Designing a minibinder against a bacterial YceI-like protein

The target is a bacterial protein with a lipid/polyisoprenoid-binding YceI-like domain, and the binder is a 64-residue miniprotein.

Target sequence: MKALALTTALLVSGGALAADYNVDPAHSAVLFEVGHLGVSTTPGRFNEFEGSFSLDEGNKSGKVEFTIQADSVDTNHEARDKHLRSPDFLDVKQFPTLTFKSTAFDGKSLTGDLTLHGVTKSVTFDVEKVGEGKDPWGGYRAGFEASTTIKRSDFGVSYFIPGVTDETEIEVFIEGIRQ

Starting binder sequence: MDYALFLIVREYTYMLNRLRREYRLAYWREFREIYKRYRRGETSFEEFKREFNRLIEKYKDKLQ

Computed backbone of the complex, before any changes:
Amino acid sequence: MKALALTTALLVSGGALAADYNVDPAHSAVLFEVGHLGVSTTPGRFNEFEGSFSLDEGNKSGKVEFTIQADSVDTNHEARDKHLRSPDFLDVKQFPTLTFKSTAFDGKSLTGDLTLHGVTKSVTFDVEKVGEGKDPWGGYRAGFEASTTIKRSDFGVSYFIPGVTDETEIEVFIEGIRQ
Amino acid sequence: MDYALFLIVREYTYMLNRLRREYRLAYWREFREIYKRYRRGETSFEEFKREFNRLIEKYKDKLQ
Repeated sequence: MKALALTTALLVSGGALAADYNVDPAHSAVLFEVGHLGVSTTPGRFNEFEGSFSLDEGNKSGKVEFTIQADSVDTNHEARDKHLRSPDFLDVKQFPTLTFKSTAFDGKSLTGDLTLHGVTKSVTFDVEKVGEGKDPWGGYRAGFEASTTIKRSDFGVSYFIPGVTDETEIEVFIEGIRQ
Repeated sequence: MDYALFLIVREYTYMLNRLRREYRLAYWREFREIYKRYRRGETSFEEFKREFNRLIEKYKDKLQ
């Protein structure tokens, strides 16, 4: 019966520990790109977001919640940004946020429910770990890149297809601070 | 070299968010080009680091 104490210690020493992280927006970015008239691309970003994630040891499973302020869309062109916020595109007065809530993660593929323009669809991101380590303030950080391509028409955002492409490339850089 | 890459990408995202607004998307496109070539194995880490250092120098006087 003394063996149960040793078995408990082995389970703790070798167990998958979940770690919780809050997204650090100063070291994170949400970026996208669409095609324009078949000859160029238009890049953009969302400047305001927040999120959290948890990861098991080895980064083989985890959970993500992420919220983006839709009115923070920024293509470095004021008239275009105003149009992107309008009912033709994001309709930010009616749909002020984009949200993502994960449903599955296997260490490389992150699947979850993306809500955009009030429409929720399952989307899968390709995830690559960038790295991790101690920060200068005694904390611990982990960095990831996630990317995918969506069809904005799936979310009811169909204005000017195909002049502005349906395919929307999304790239996200996330650094989290371990809690 | 996970830690070395982590520090570079961390510096990259920090600068991206501190650049004056008109430079952020151009900077992202330039970084994406050198970063993707590295991740595809088309450049060594040493080549990537040199390219990154040049990119930082190009933009360091464009901070907010």

The site is largely a surface of target strands, bordered by loops. It includes nonpolar side chains (L31, P43, V130, F173), a loop running from P25 to S28, the arginines R45 and R141, and many acids, among them D74, E78, D81, E128, E171 and E175. The binder lays its first and second helices across this surface.

All structures and binding outcomes here come from computer predictions of the complex, not from measurement. Each mutant carries one replacement in the binder and is compared with the best design so far, which at first is the starting design.

1. With L25N in place, predicted binding is weaker than for the starting design. L25, on the binder's second helix, rests against target P43, G44, R45 and T75, whereas asparagine keeps only P43. Elsewhere, binder L16 gains contact with target L31 and binder R24 pairs with target D74, while binder R21 fits less closely against that acid. A small polar amide seems a poor substitute for leucine's nonpolar bulk on this patch.

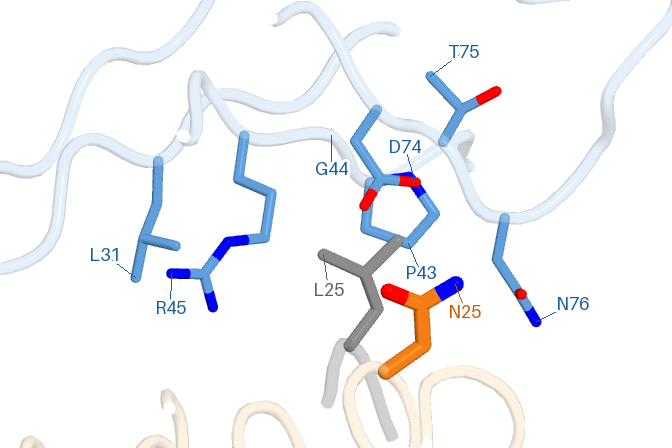
Binder replacement L25N near target P43, G44, R45 and T75, with the old side chain in gray, the new one in orange and target residues in blue. The close-ups each come from a single predicted structure, whose polar contacts are dashed; the discussion ignores those that don't recur across predictions.

2. Given L16I, we would expect diminished binding. Leucine at this first-helix position only grazes target A29, L31 and R45, and isoleucine does the same, so the contacts do not explain the loss. One possibility is that isoleucine, which branches at its beta carbon close to the backbone, is less comfortable in the helix.

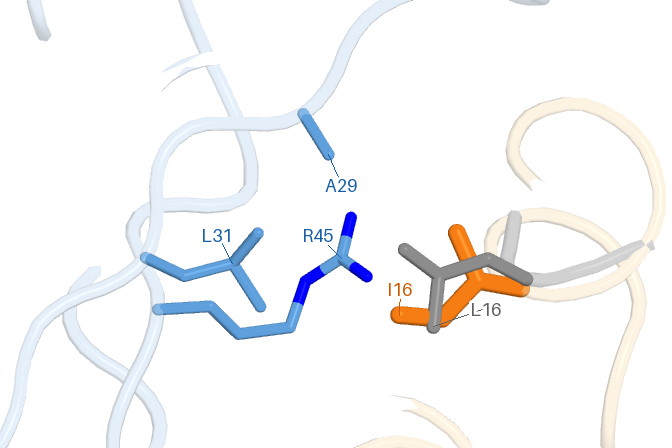
Binder replacement L16I with target A29, L31 and R45.

3. The prediction for R21K flags a possible loss of affinity. R21, on the second helix, lies against target D74 and N76 and forms salt bridges with D74, E78 and D81. Lysine retains only the bridge to D74. The charge is the same, but arginine's longer reach and broad guanidinium group probably let it engage the whole acidic cluster in a way that a single amino group cannot.

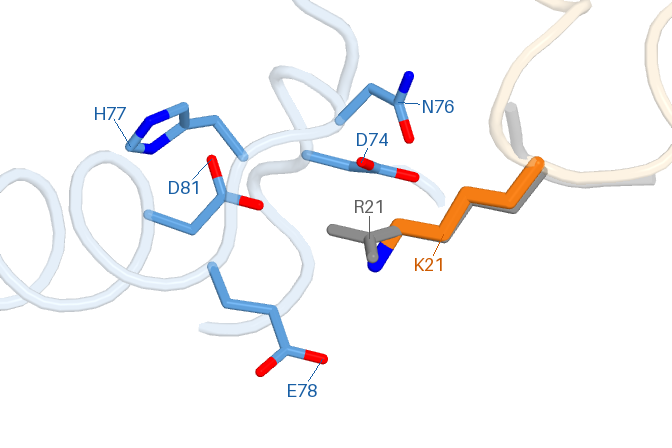
Binder replacement R21K with target D74, N76, E78 and D81.

4. Relative to the starting design, R21M is predicted to bind far worse. The mutant cannot be placed on the target with confidence, so it has no dependable contacts to read. Methionine is long and flexible but cannot form arginine's salt bridges. Together with the lysine result, this suggests that the acidic cluster needs a positive charge and is best served by arginine.

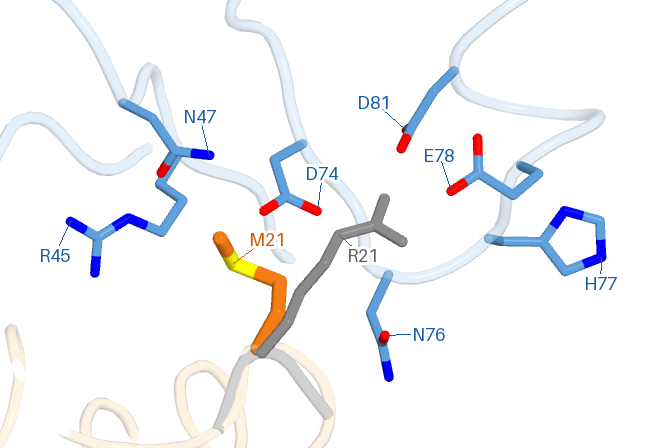
Binder replacement R21M, laid onto the earlier design's pose, with target D74, N76, E78 and D81.

5. In silico, the affinity of the L5V mutant declines. Both leucine and valine at this first-helix position make only glancing contact with target V130. The mutant even adds contacts, from binder M1 to target G131 and from binder W28 to target E171, so the interface offers no clear explanation. Valine's lower helix propensity may contribute.

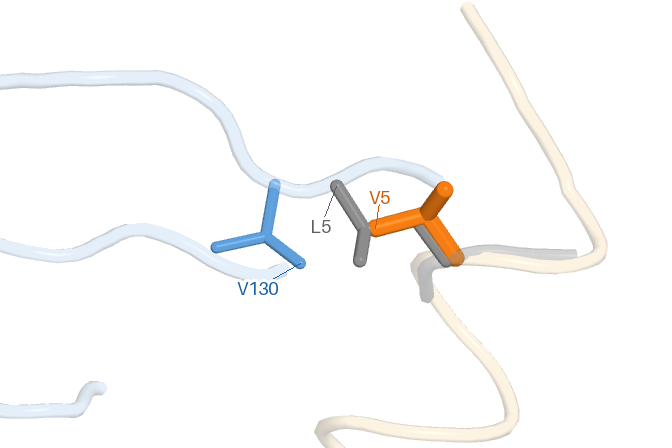
Binder replacement L5V with target V130.

6. With W28M in place, modelled binding is weaker than for the starting design. W28, on the second helix, covers target L31, F32 and P43 and hydrogen bonds to E171. Methionine keeps L31 and P43 but loses F32 and the hydrogen bond. Binder T13, L16 and R32 pick up contacts with target S28, R45 and E169, respectively, without making up the difference. Tryptophan probably suits this spot because it combines a broad nonpolar face with a ring NH for the neighboring acid.

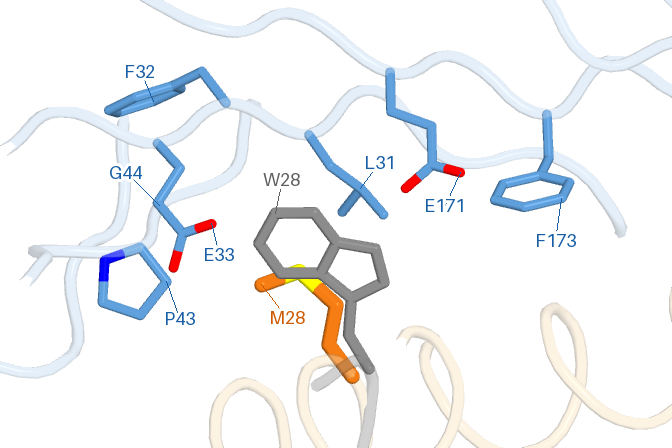
Binder replacement W28M with target L31, F32, P43 and E171.

7. Given L25I, expected binding is greatly diminished. Like asparagine, isoleucine touches target P43 but gives up leucine's contacts with G44, R45 and T75. Since leucine and isoleucine are isomers, hydrophobicity alone cannot be the requirement. Shape is the likelier issue: isoleucine carries its branch near the backbone, while leucine carries it farther out, toward the target.

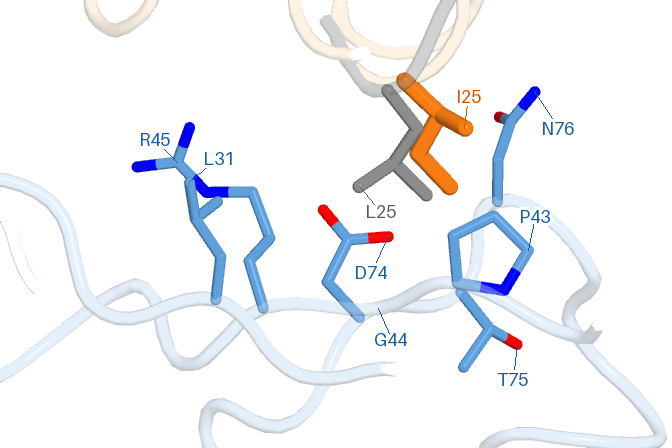
Binder replacement L25I with target P43, G44, R45 and T75.

8. For R39L, the prediction flags a possible large loss of affinity. R39, far along the second helix, forms a salt bridge with target E128, and leucine makes no lasting contact with the target. A shorter, uncharged side chain has little to offer a glutamate. The size of the drop suggests that this outlying ion pair helps hold that end of the helix in place.

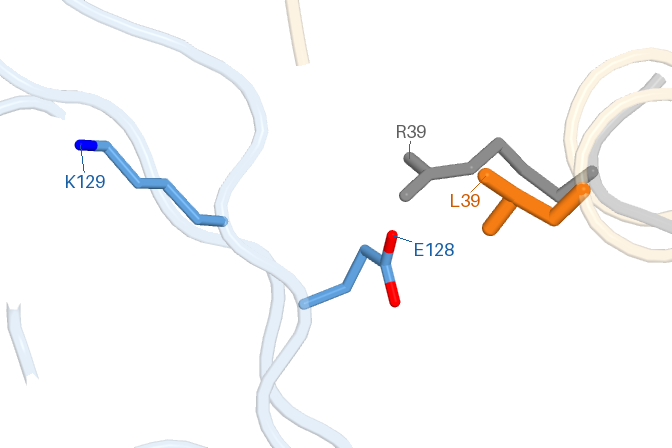
Binder replacement R39L with target E128 and K129.

9. Relative to the starting design, R10H probably binds better, according to the prediction. R10, on the first helix, hydrogen bonds to target H27 and forms a salt bridge with E175, but it also brings its positive charge close to target R141. Histidine stays in contact with all of these residues, replaces the salt bridge with a hydrogen bond to E175, and adds a backbone hydrogen bond with H27. Being mostly neutral, it likely keeps the useful polar contacts while relieving the repulsion from R141. This mutant becomes the best design so far, and H10 is carried forward.

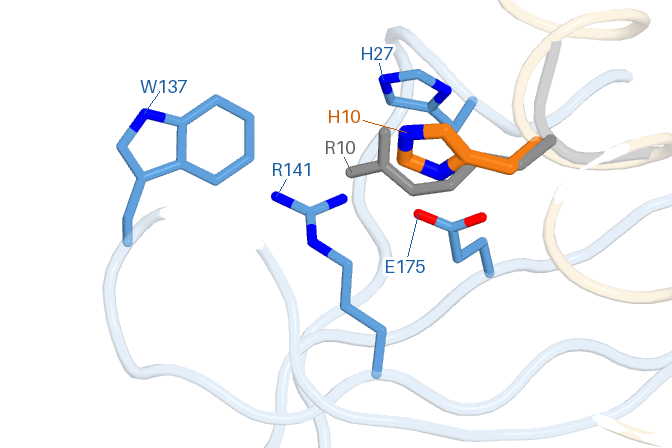
Binder replacement R10H with target H27, W137, R141 and E175.

10. In silico, the affinity of the T13L mutant is on par with the best design so far. T13, on the first helix, touches target H27 and F173 and hydrogen bonds to the H27 backbone. Leucine keeps the touching surfaces but cannot make the bond. Binder W28 gains contact with target E171, while binder F6 loses target A142 and G143 and binder F31 loses target F173. The hydrogen bond appears dispensable, perhaps because leucine's nonpolar surface compensates. T13 is retained.

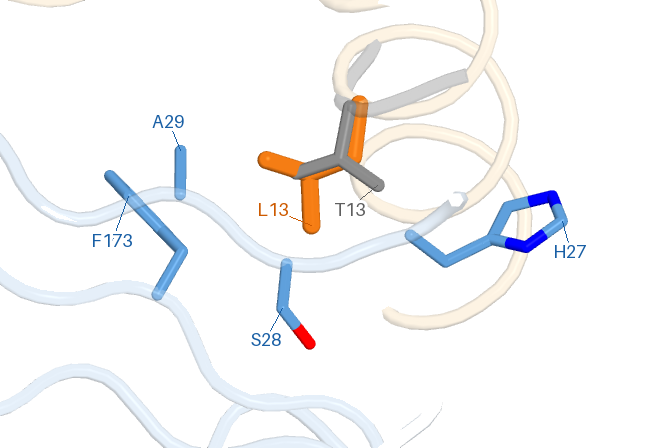
Binder replacement T13L with target H27, S28, A29 and F173.

11. With N17Y in place, computed binding is much weaker than for the best design so far. N17, on the first helix, hydrogen bonds to the backbone of target P25, A26 and S28, and also to R45. Tyrosine keeps these bonds except the one to A26, and its ring presses against P25, A26 and R45. Binder F6 also loses target G143. So much contact survives that the large loss is only partly explained. The ring may be too bulky for a loop that a compact amide fits closely.

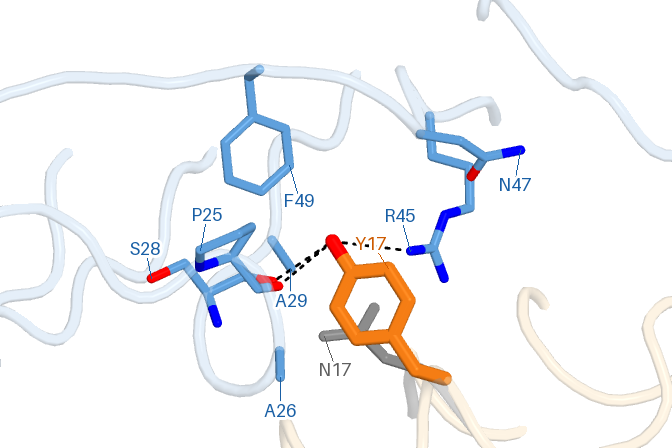
Binder replacement N17Y with target P25, A26, S28 and R45.

12. Given T13Y, we would expect sharply diminished binding. No reliable bound arrangement emerges, so we cannot say what becomes of threonine's contacts with target H27 and F173. Since leucine is tolerated here, loss of the threonine hydrogen bond is unlikely to be the cause. More plausibly, the space between the helix and the target is too tight for tyrosine.

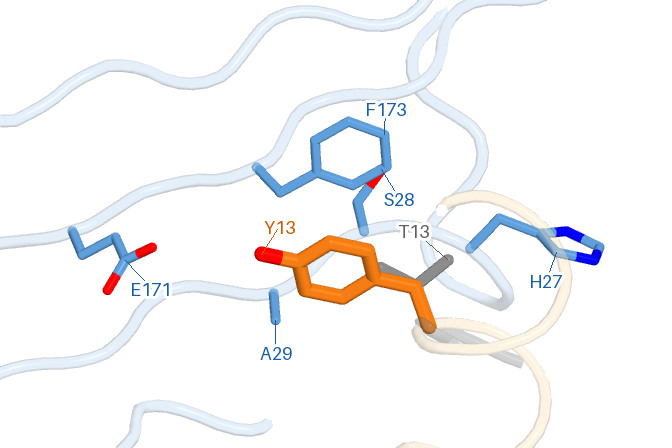
Binder replacement T13Y with target H27, S28, A29 and F173.

13. Tried again, now alongside H10, W28M draws a prediction of possible affinity loss. Methionine once more keeps target L31 and P43 while losing F32 and the hydrogen bond to E171. Binder R32 gains salt bridges to target E169 and E171, binder T13 reaches target S28, and binder R39 sits less snugly against target E128. The same result in both backgrounds strengthens the inference that tryptophan's ring supplies something these new contacts cannot replace.

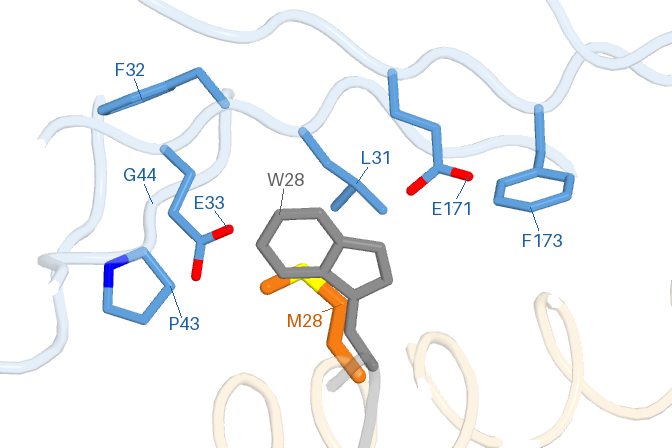
Binder replacement W28M in the H10 background, with target L31, F32, P43 and E171.

14. Relative to the best design so far, N17D is predicted to bind far worse. Aspartate forms a salt bridge with target R45 but loses asparagine's hydrogen bonds to the backbone of P25, A26 and S28. The side chains are nearly the same size, yet asparagine can both donate and accept hydrogen bonds, whereas charged aspartate only accepts. With the tyrosine result, this suggests that the loop needs both a compact side chain and a donor.

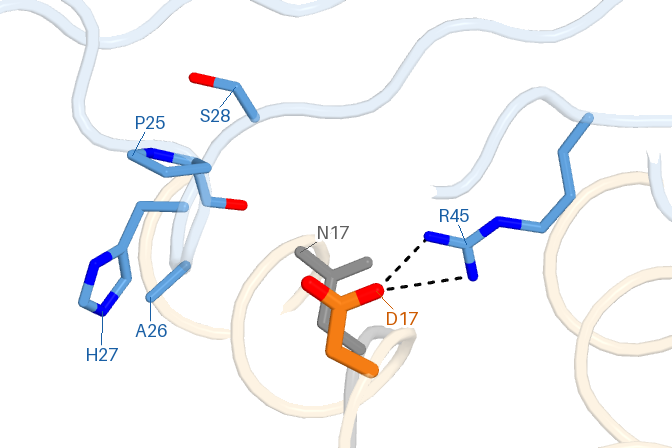
Binder replacement N17D with target P25, A26, S28 and R45.

15. In silico, the affinity of the L25D mutant falls steeply. Aspartate touches only target P43, losing G44 and T75 and forming no salt bridge with R45, which leucine contacted. Binder T13, L16 and R21 gain contacts with target S28, L31 and N76, respectively. Meanwhile, binder R21 loosens against target D74, binder W28 loses target F32, and binder F31 loses target F173. A short, charged side chain probably leaves the patch uncovered and is costly to remove from water.

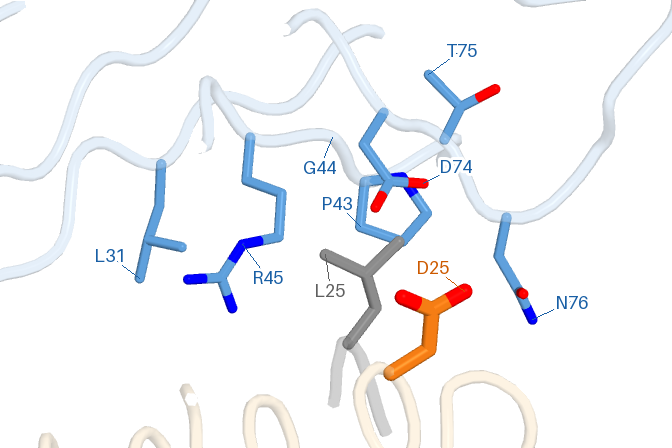
Binder replacement L25D with target P43, G44, R45 and T75.

16. With R29V in place, predicted binding is about the same as for the best design so far. R29, on the second helix, forms a salt bridge with target E33, hydrogen bonds to T41 and touches P43. Valine keeps only the P43 contact. The lost polar interactions apparently add little, perhaps because water competes for them or because binder R32 also pairs with E33. Compare R39L: a salt bridge in a model does not by itself reveal how much a residue matters. R29 is retained.

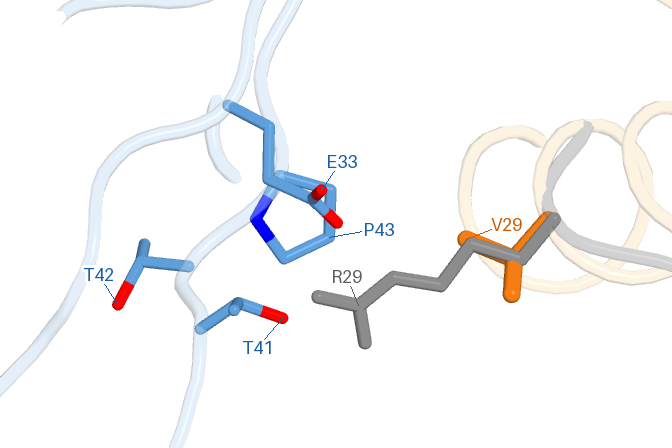
Binder replacement R29V with target E33, T41 and P43.

17. Given L25F, we would expect improved binding. Phenylalanine preserves leucine's contacts with target P43, G44, R45 and T75 and extends to N76. Binder H10 also gains target W137 and binder W28 gains target E33, while binder R39 fits less closely against target E128 but keeps its salt bridge. Asparagine, isoleucine and aspartate all touch only P43, so the patch seems to reward nonpolar bulk carried well out from the backbone, as in this flat ring. F25 is carried forward.

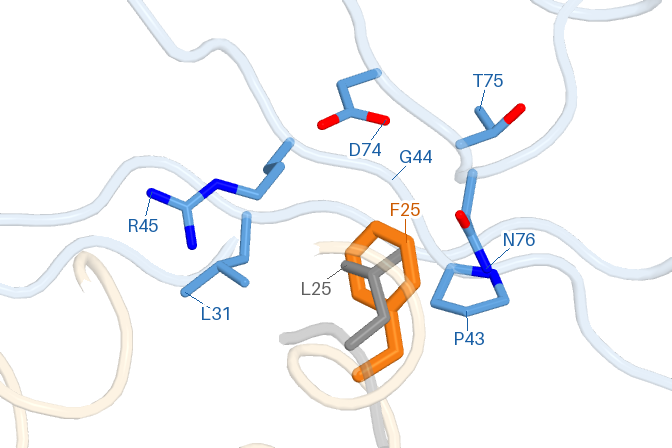
Binder replacement L25F with target P43, G44, R45, T75 and N76.

The best design overall combines R10H and L25F. It is predicted to bind far better than the starting design, and its interface is modelled with confidence.

Final binder sequence: MDYALFLIVHEYTYMLNRLRREYRFAYWREFREIYKRYRRGETSFEEFKREFNRLIEKYKDKLQ

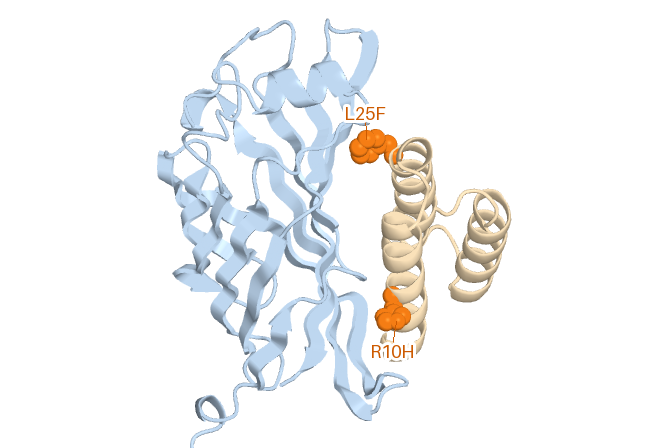
The whole final complex, with the target in pale blue, the binder in pale orange and the side chains that differ from the start as orange spheres.

What does this target want from a binder? On the first helix, the predictions favor histidine at position 10, where it can hydrogen bond to target H27 and E175 without setting a full positive charge beside R141. They favor asparagine at 17, a compact donor for the target's P25 to S28 loop, over tyrosine or aspartate. Position 13 accepts threonine or leucine but not tyrosine. Leucine is preferred to valine at 5 and to isoleucine at 16, for reasons the contacts leave open. Binder F6, V9 and Y12 also lie against the target's strands, but their importance is untested.

On the second helix, the predictions favor arginine at 21 for target D74, E78 and D81, and arginine at 39 for target E128. They favor phenylalanine at 25, spanning target P43 to R45 and reaching T75 and N76, and tryptophan at 28, covering target L31 and P43 while bonding to E171. Position 29 is more forgiving, with valine serving about as well as arginine. The changes to avoid, on this computed evidence, are removing the charge at 21 or 39, trading tryptophan for methionine at 28, and placing a short polar or beta-branched side chain at 25.